# Substitutions in a nanobody against a RelE/StbE family toxin

A loop tyrosine is the landmark of this site, with several residues of the nanobody's CDR2 gathered around it. It belongs to the target, a RelE/StbE family addiction module toxin from Chloroflexota.

Target sequence: MTYRLKLTRQARAEIDTLPGNMRQRIRRTIAQLAENPRPDNAKALRGELRGYYRVRIEAYRIIYTVDDDVVVVEVVRVAKRSPRTYDHL

Starting nanobody (VHH): EVQLLESGGGLVQPGGSLRLSCAASGRFDSSYLMGWFRQAPGKGREFVATITGPLKNTYYGDSVKGRFTISRDNSKNTAYLQMNSLRAEDTAVYYCAAGSIFLRNLRPPEEYTYWGQGTQVTVSS

Predicted complex (target, then binder):
Amino acid sequence: MTYRLKLTRQARAEIDTLPGNMRQRIRRTIAQLAENPRPDNAKALRGELRGYYRVRIEAYRIIYTVDDDVVVVEVVRVAKRSPRTYDHL
Amino acid sequence: EVQLLESGGGLVQPGGSLRLSCAASGRFDSSYLMGWFRQAPGKGREFVATITGPLKNTYYGDSVKGRFTISRDNSKNTAYLQMNSLRAEDTAVYYCAAGSIFLRNLRPPEEYTYWGQGTQVTVSS
């Protein structure tokens, strides 16, 4: 079953700023999620983010949701993981 | 940049209802969590409610659970807080906040990046 792919504005902007080789790898991984939205290397997030999934590629994380009822994968974020949270003060 | 603008505050009697709105503008979309905090005079900001982006998972502070309902309309970039059965202790300035889904915890105010200016809610006889 092939899922439709959607990207948030933020995810699209984040992908557009990636270095060319990483951008290509991220796009390939996202395309593969349409065929298999829960690959073995995906982590189902828990607690307050339940229903969200994460796939890691080097320092980057793809955060997405899967809606099996309407057969859609929506990529919410593509961002570098930081041990320290980026915050606004 | 994201700008948040609250509206809907005011004076209401105990047991009454109010509906707060928070309109987001700028570089905002459904990838942001949206939440509400409140601050009474002399106190810190208390977590009220938050709602996640596409899935709209909702979470509430213990003091408001069962009385308040958070919702969002992603097509209008707006979050709402329906406040029912209001009590005097609900009197506060209510702040809208937006944050990244990379939050480790939805409750601390320091996890949220963007804030509105606040709207006063006063519950008084």

Numbering runs sequentially along each chain, with no antibody scheme. Every structure and binding effect here is inferred by computation, and none has been observed experimentally.

That tyrosine is target Y52, not to be confused with binder T52, which hydrogen bonds to it. In the starting design, CDR1 meets target T8, R9 and Q10, and CDR2 covers the loop from E48 to Y52. CDR3 lies across the strand residues I63, R77 and A79 and also reaches E48. Each candidate is built on the current lead and compared with it, beginning with the starting design.

## Y32I

Predicted binding after Y32I is far weaker. Binder Y32, in CDR1, only grazes target Q10, yet with isoleucine there the complex cannot be modelled with confidence. So slight a contact does not explain the loss, though the ring may help support the binder's own loops.

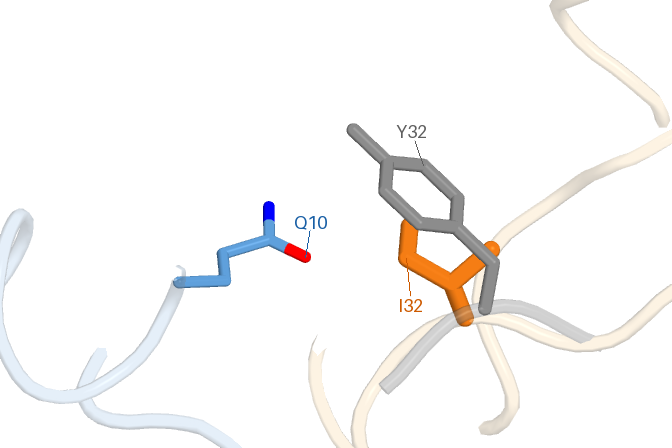
Y32I laid onto the earlier design's pose near target Q10, with the old side chain gray, the new one orange and target residues blue. In every panel, a dashed line is a polar contact in that particular model; the text follows the consensus of the predictions, so the two can differ.

## T52M

The T52M substitution severely compromises predicted affinity. Binder T52, in CDR2, both hydrogen bonds to target Y52 and packs against it, whereas the methionine version has no reliable pose. Methionine gives up the hydroxyl and the compact, branched shape, and either could matter this close to the ring.

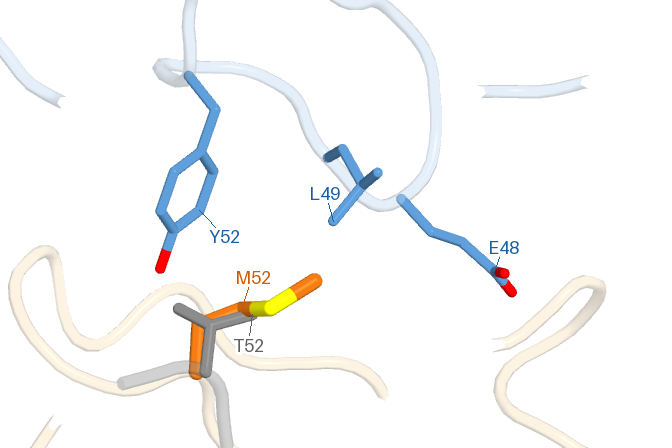
T52M beside target E48, L49 and Y52.

## Y112S

Y112S yields a binder expected to grip the target far less firmly than the current lead. Binder Y112, in CDR3, has no persistent contact with the target, but the serine variant finds no convincing placement. The contacts offer no explanation; perhaps the tyrosine holds CDR3 in shape.

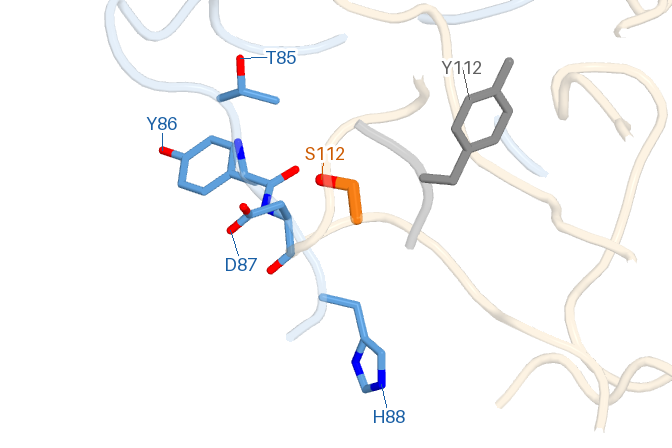
Y112S laid onto the earlier design's pose, with target T85, Y86, D87 and H88.

## S31I

Modelled binding after S31I is much weaker. Binder S31, in CDR1, rests against target T8 and hydrogen bonds to Q10 on the neighboring helix. With isoleucine, no trustworthy pose emerges. The bigger side chain cannot make that hydrogen bond and may also crowd the spot.

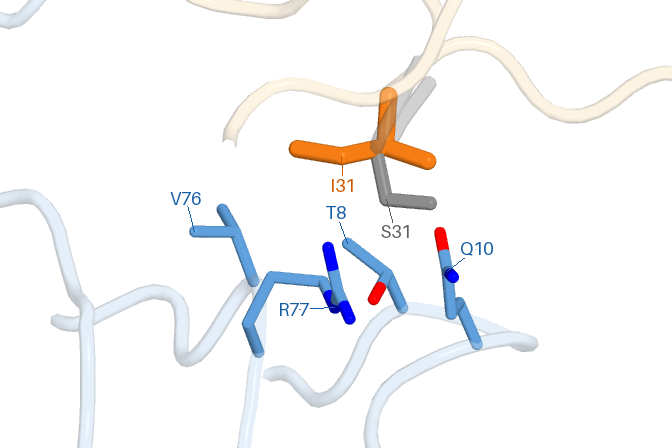
S31I with target T8, Q10, V76 and R77.

## L106M

The L106M substitution boosts predicted affinity. Leucine at this CDR3 position packs against target E48, and methionine does too, while binder F102 gains a contact with target T85. A flexible, unbranched side chain may fit more easily along the glutamate's aliphatic stem and let CDR3 settle. L106M is carried forward in the current lead.

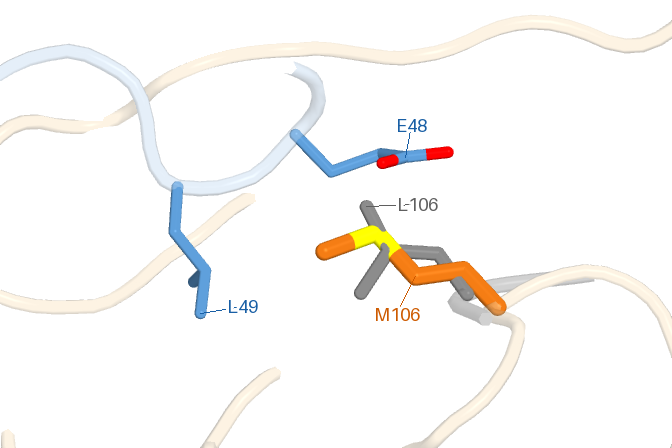
L106M next to target E48 and L49.

## S31E

S31E gives a binder predicted to hold the target much less firmly than the current lead. Serine's contacts with target T8 and Q10 give way to a complex with no dependable pose. Glutamate can accept hydrogen bonds, so polarity alone seems insufficient here. Like isoleucine, it may simply be too large.

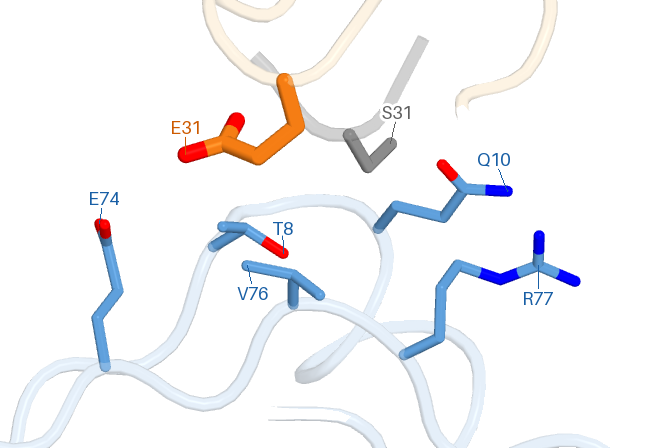
S31E with target T8, Q10, E74, V76 and R77.

## T52S

Computed binding after T52S is far weaker. Serine retains a hydroxyl like the one binder T52 offers target Y52, yet the variant cannot be placed confidently. Taken with the methionine result, this suggests that the position needs threonine's whole shape, with the methyl group helping to pack or to orient the hydroxyl.

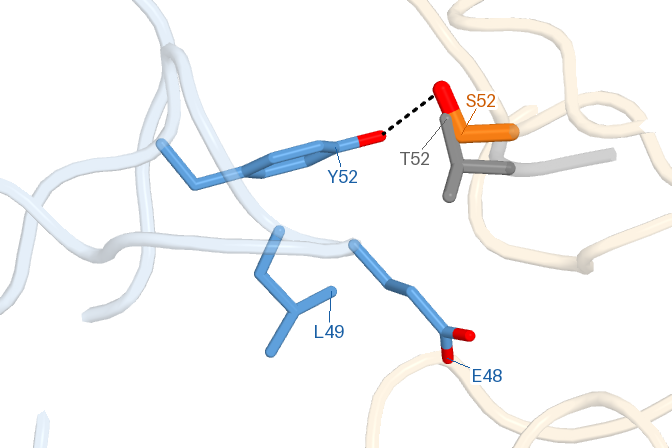
T52S beside target E48, L49 and Y52.

## Y59I

The Y59I substitution raises predicted affinity. In the current lead, binder Y59 of CDR2 just packs against target E48, and isoleucine preserves that contact. Binder M106 now reaches target L49, and binder Y32 settles against Q10. A smaller nonpolar group seems sufficient beside E48 and may allow closer seating. Y59I joins L106M in the current lead.

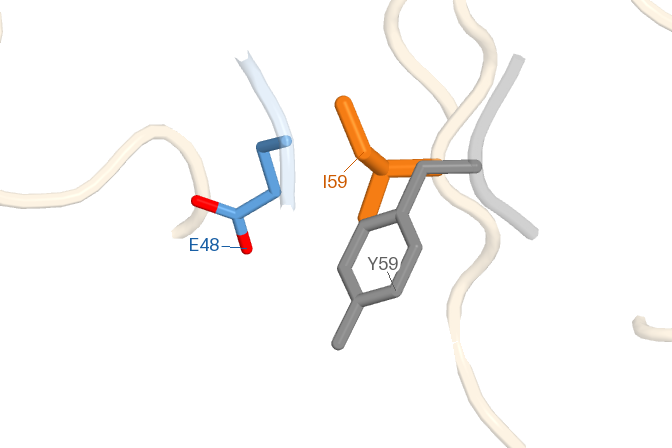
Y59I next to target E48.

## R104S

R104S yields a binder modelled to grip far less firmly than the current lead. Binder R104, in CDR3, lies against target R84 and Y86, whereas serine merely brushes them and H88. Binder R107 gains a salt bridge to target E48, but binder D29, Y32 and P54 lose their packing on R9, Q10 and V76, respectively. Arginine's long reach probably braces the binder against the target's C-terminal loop.

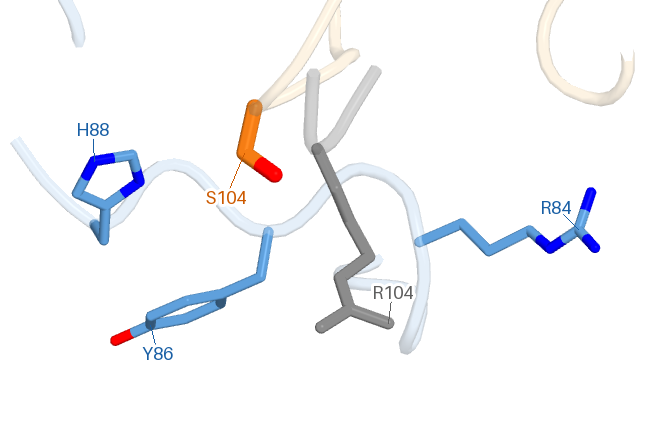
R104S with target R84, Y86 and H88.

## R27N

Predicted binding after R27N is about the same. Binder R27, in CDR1, only skims target R9 and A13, while asparagine hydrogen bonds to Q10 through both backbone and side chain. Meanwhile, binder S31 trades its own hydrogen bond to Q10 for a packing contact. The gain and loss may cancel, and the current lead keeps R27.

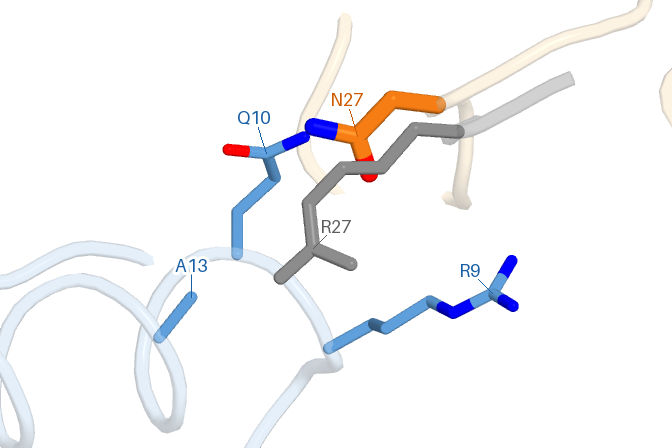
R27N with target R9, Q10 and A13.

## S31N

The S31N substitution lowers predicted affinity. Asparagine keeps the packing that binder S31 has here against target T8 and V76, but drops the hydrogen bond to Q10. Binder S100 picks up a bond to Q10, and binder R107 pairs with target E48. However, CDR1 loses packing on R9 and Q10, and binder T52 loses its hydrogen bond to target Y52. Even modest extra bulk appears to shift the interface.

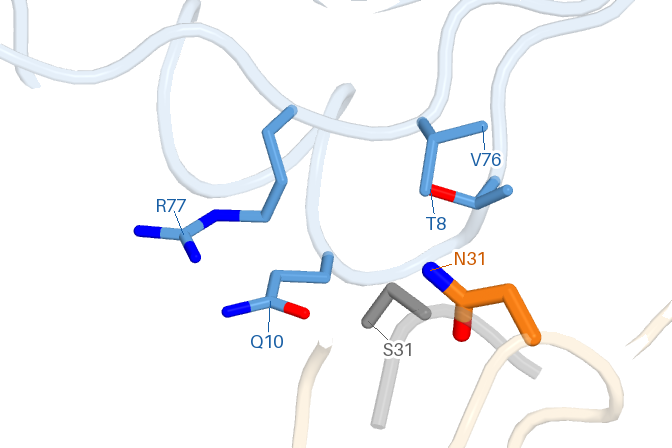
S31N with target T8, Q10, V76 and R77.

## N105L

N105L produces a binder expected to hold on far less firmly than the current lead. Binder N105, in CDR3, hardly meets target Y86, whereas leucine packs against E48 and bonds to it through its backbone. Binder S100 and I101 also gain hydrogen bonds, to target Q10 and R77. But Q10 loses its hydrogen bonds with binder D29 and S31 and its packing with Y32, so CDR3 seems to gain at the expense of CDR1.

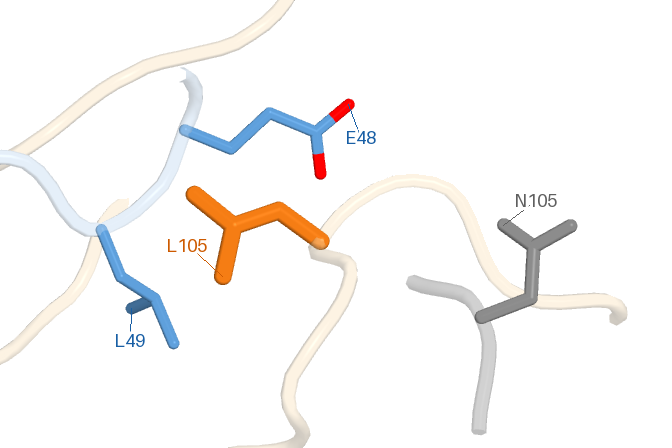
N105L with target E48 and L49, the old binder laid onto the new pose.

## P54A

Modelled binding after P54A is weaker. Binder P54, in CDR2, spans target Y52, E74 and V76. Alanine stays against Y52 and adds a backbone hydrogen bond to it, but reaches neither strand residue, and binder D29 and Y32 lose their packing on target R9 and Q10. Proline's ring likely both fills this space and stiffens the loop.

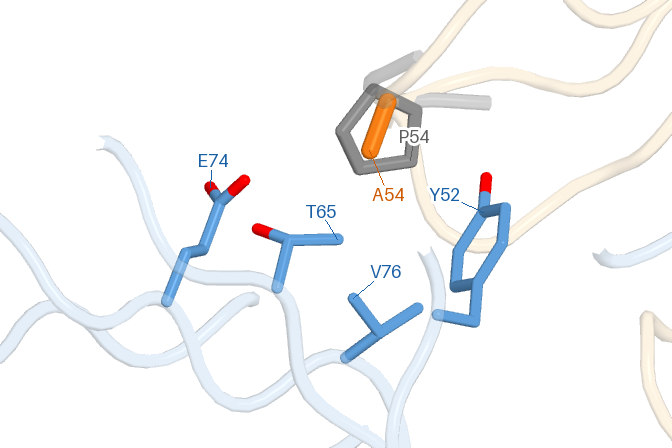
P54A with target Y52, T65, E74 and V76.

## N57R

The N57R substitution sharply compromises predicted affinity. Binder N57, in CDR2, hydrogen bonds to the backbone of target E48 and R50, and with arginine the binder has no credible pose. A short amide suits exposed backbone, while arginine probably overshoots it, however attractive a charge pair with E48 might look.

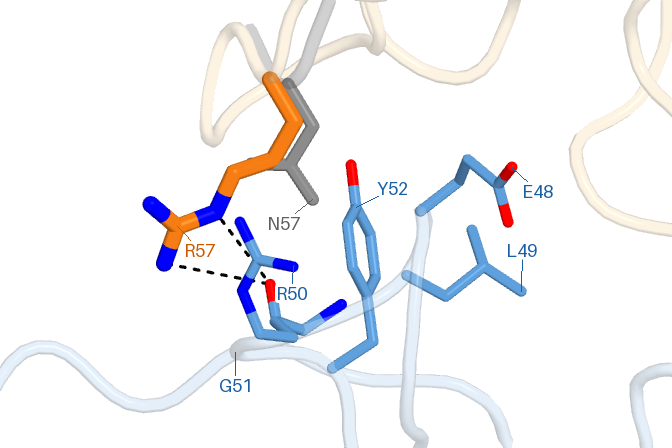
N57R along the target loop of E48, L49, R50, G51 and Y52.

## F102L

F102L yields a binder predicted to grip more firmly than the current lead. Binder F102, in CDR3, contacts target R61, I63, R77, A79 and L89. Leucine keeps I63, R77 and L89 and adds a backbone-to-backbone hydrogen bond with Y86. Binder R104 also gains a hydrogen bond to the backbone of target P83 and a salt bridge with D87. The smaller side chain may let CDR3 and the target's C-terminal loop draw together. F102L is carried forward.

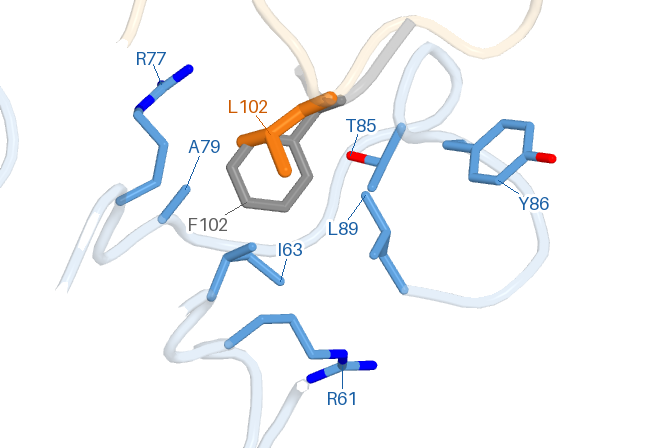
F102L with target R61, I63, R77, A79, T85, Y86 and L89.

## S31L

Computed binding after S31L is far weaker. Binder S31 still sits against target T8 and bonds to Q10 in the current lead, while the leucine variant has no reliable placement. Nonpolar, acidic and amide replacements all fare worse, which points to a need for both small size and serine's hydroxyl.

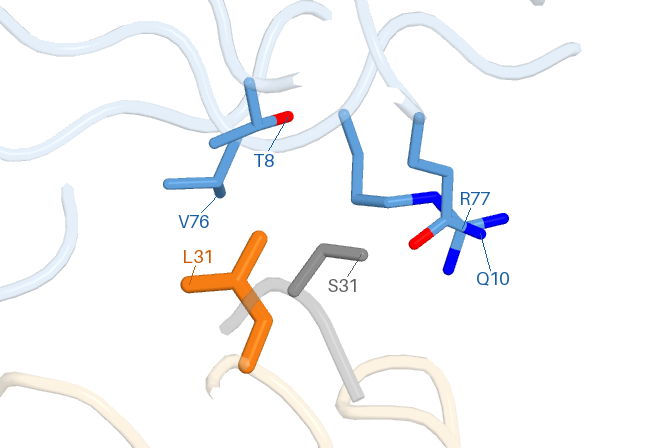
S31L with target T8, Q10, V76 and R77.

## The resulting design

The best design carries Y59I/F102L/L106M. Its predicted binding is far better than that of the starting design, although the modelled interface is only moderately confident.

Final sequence: EVQLLESGGGLVQPGGSLRLSCAASGRFDSSYLMGWFRQAPGKGREFVATITGPLKNTIYGDSVKGRFTISRDNSKNTAYLQMNSLRAEDTAVYYCAAGSILLRNMRPPEEYTYWGQGTQVTVSS

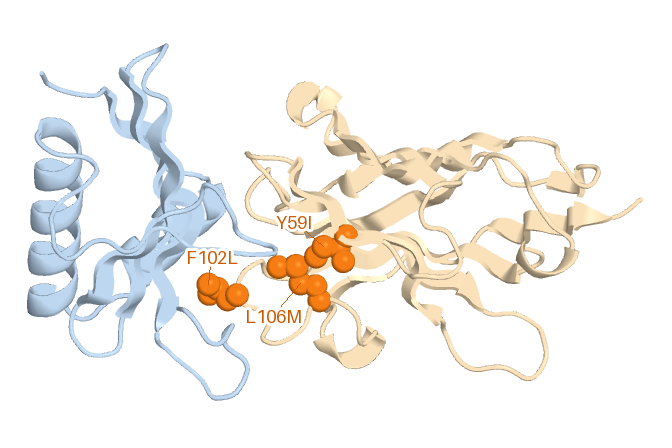
The final complex, with the target pale blue, the binder pale orange and the side chains changed by Y59I/F102L/L106M as orange spheres.

## What this target wants from a binder

Around target Y52, the predictions favor compact, closely fitted side chains: threonine at binder position 52, proline at 54, and asparagine at 57 to bond with the loop's backbone. Binder L55 also packs here, though it goes untested. At target T8, R9 and Q10, they favor a small serine at binder position 31, alongside the hydrogen bonds from D29.

Aliphatic side chains do well beside target E48 and L49, with isoleucine at binder position 59 and methionine at 106. Over target I63, R77 and L89, leucine at 102 is preferred to phenylalanine. Binder position 104 favors a long, positively charged arginine that can lie along target R84 and pair with D87.

The predictions argue against enlarging binder positions 31, 52 or 57, trimming 52, 54 or 104, or placing leucine at 105, where new contacts come with losses at target Q10. They also favor keeping binder Y32 and Y112, a reminder that a residue with little target contact is not necessarily free to change.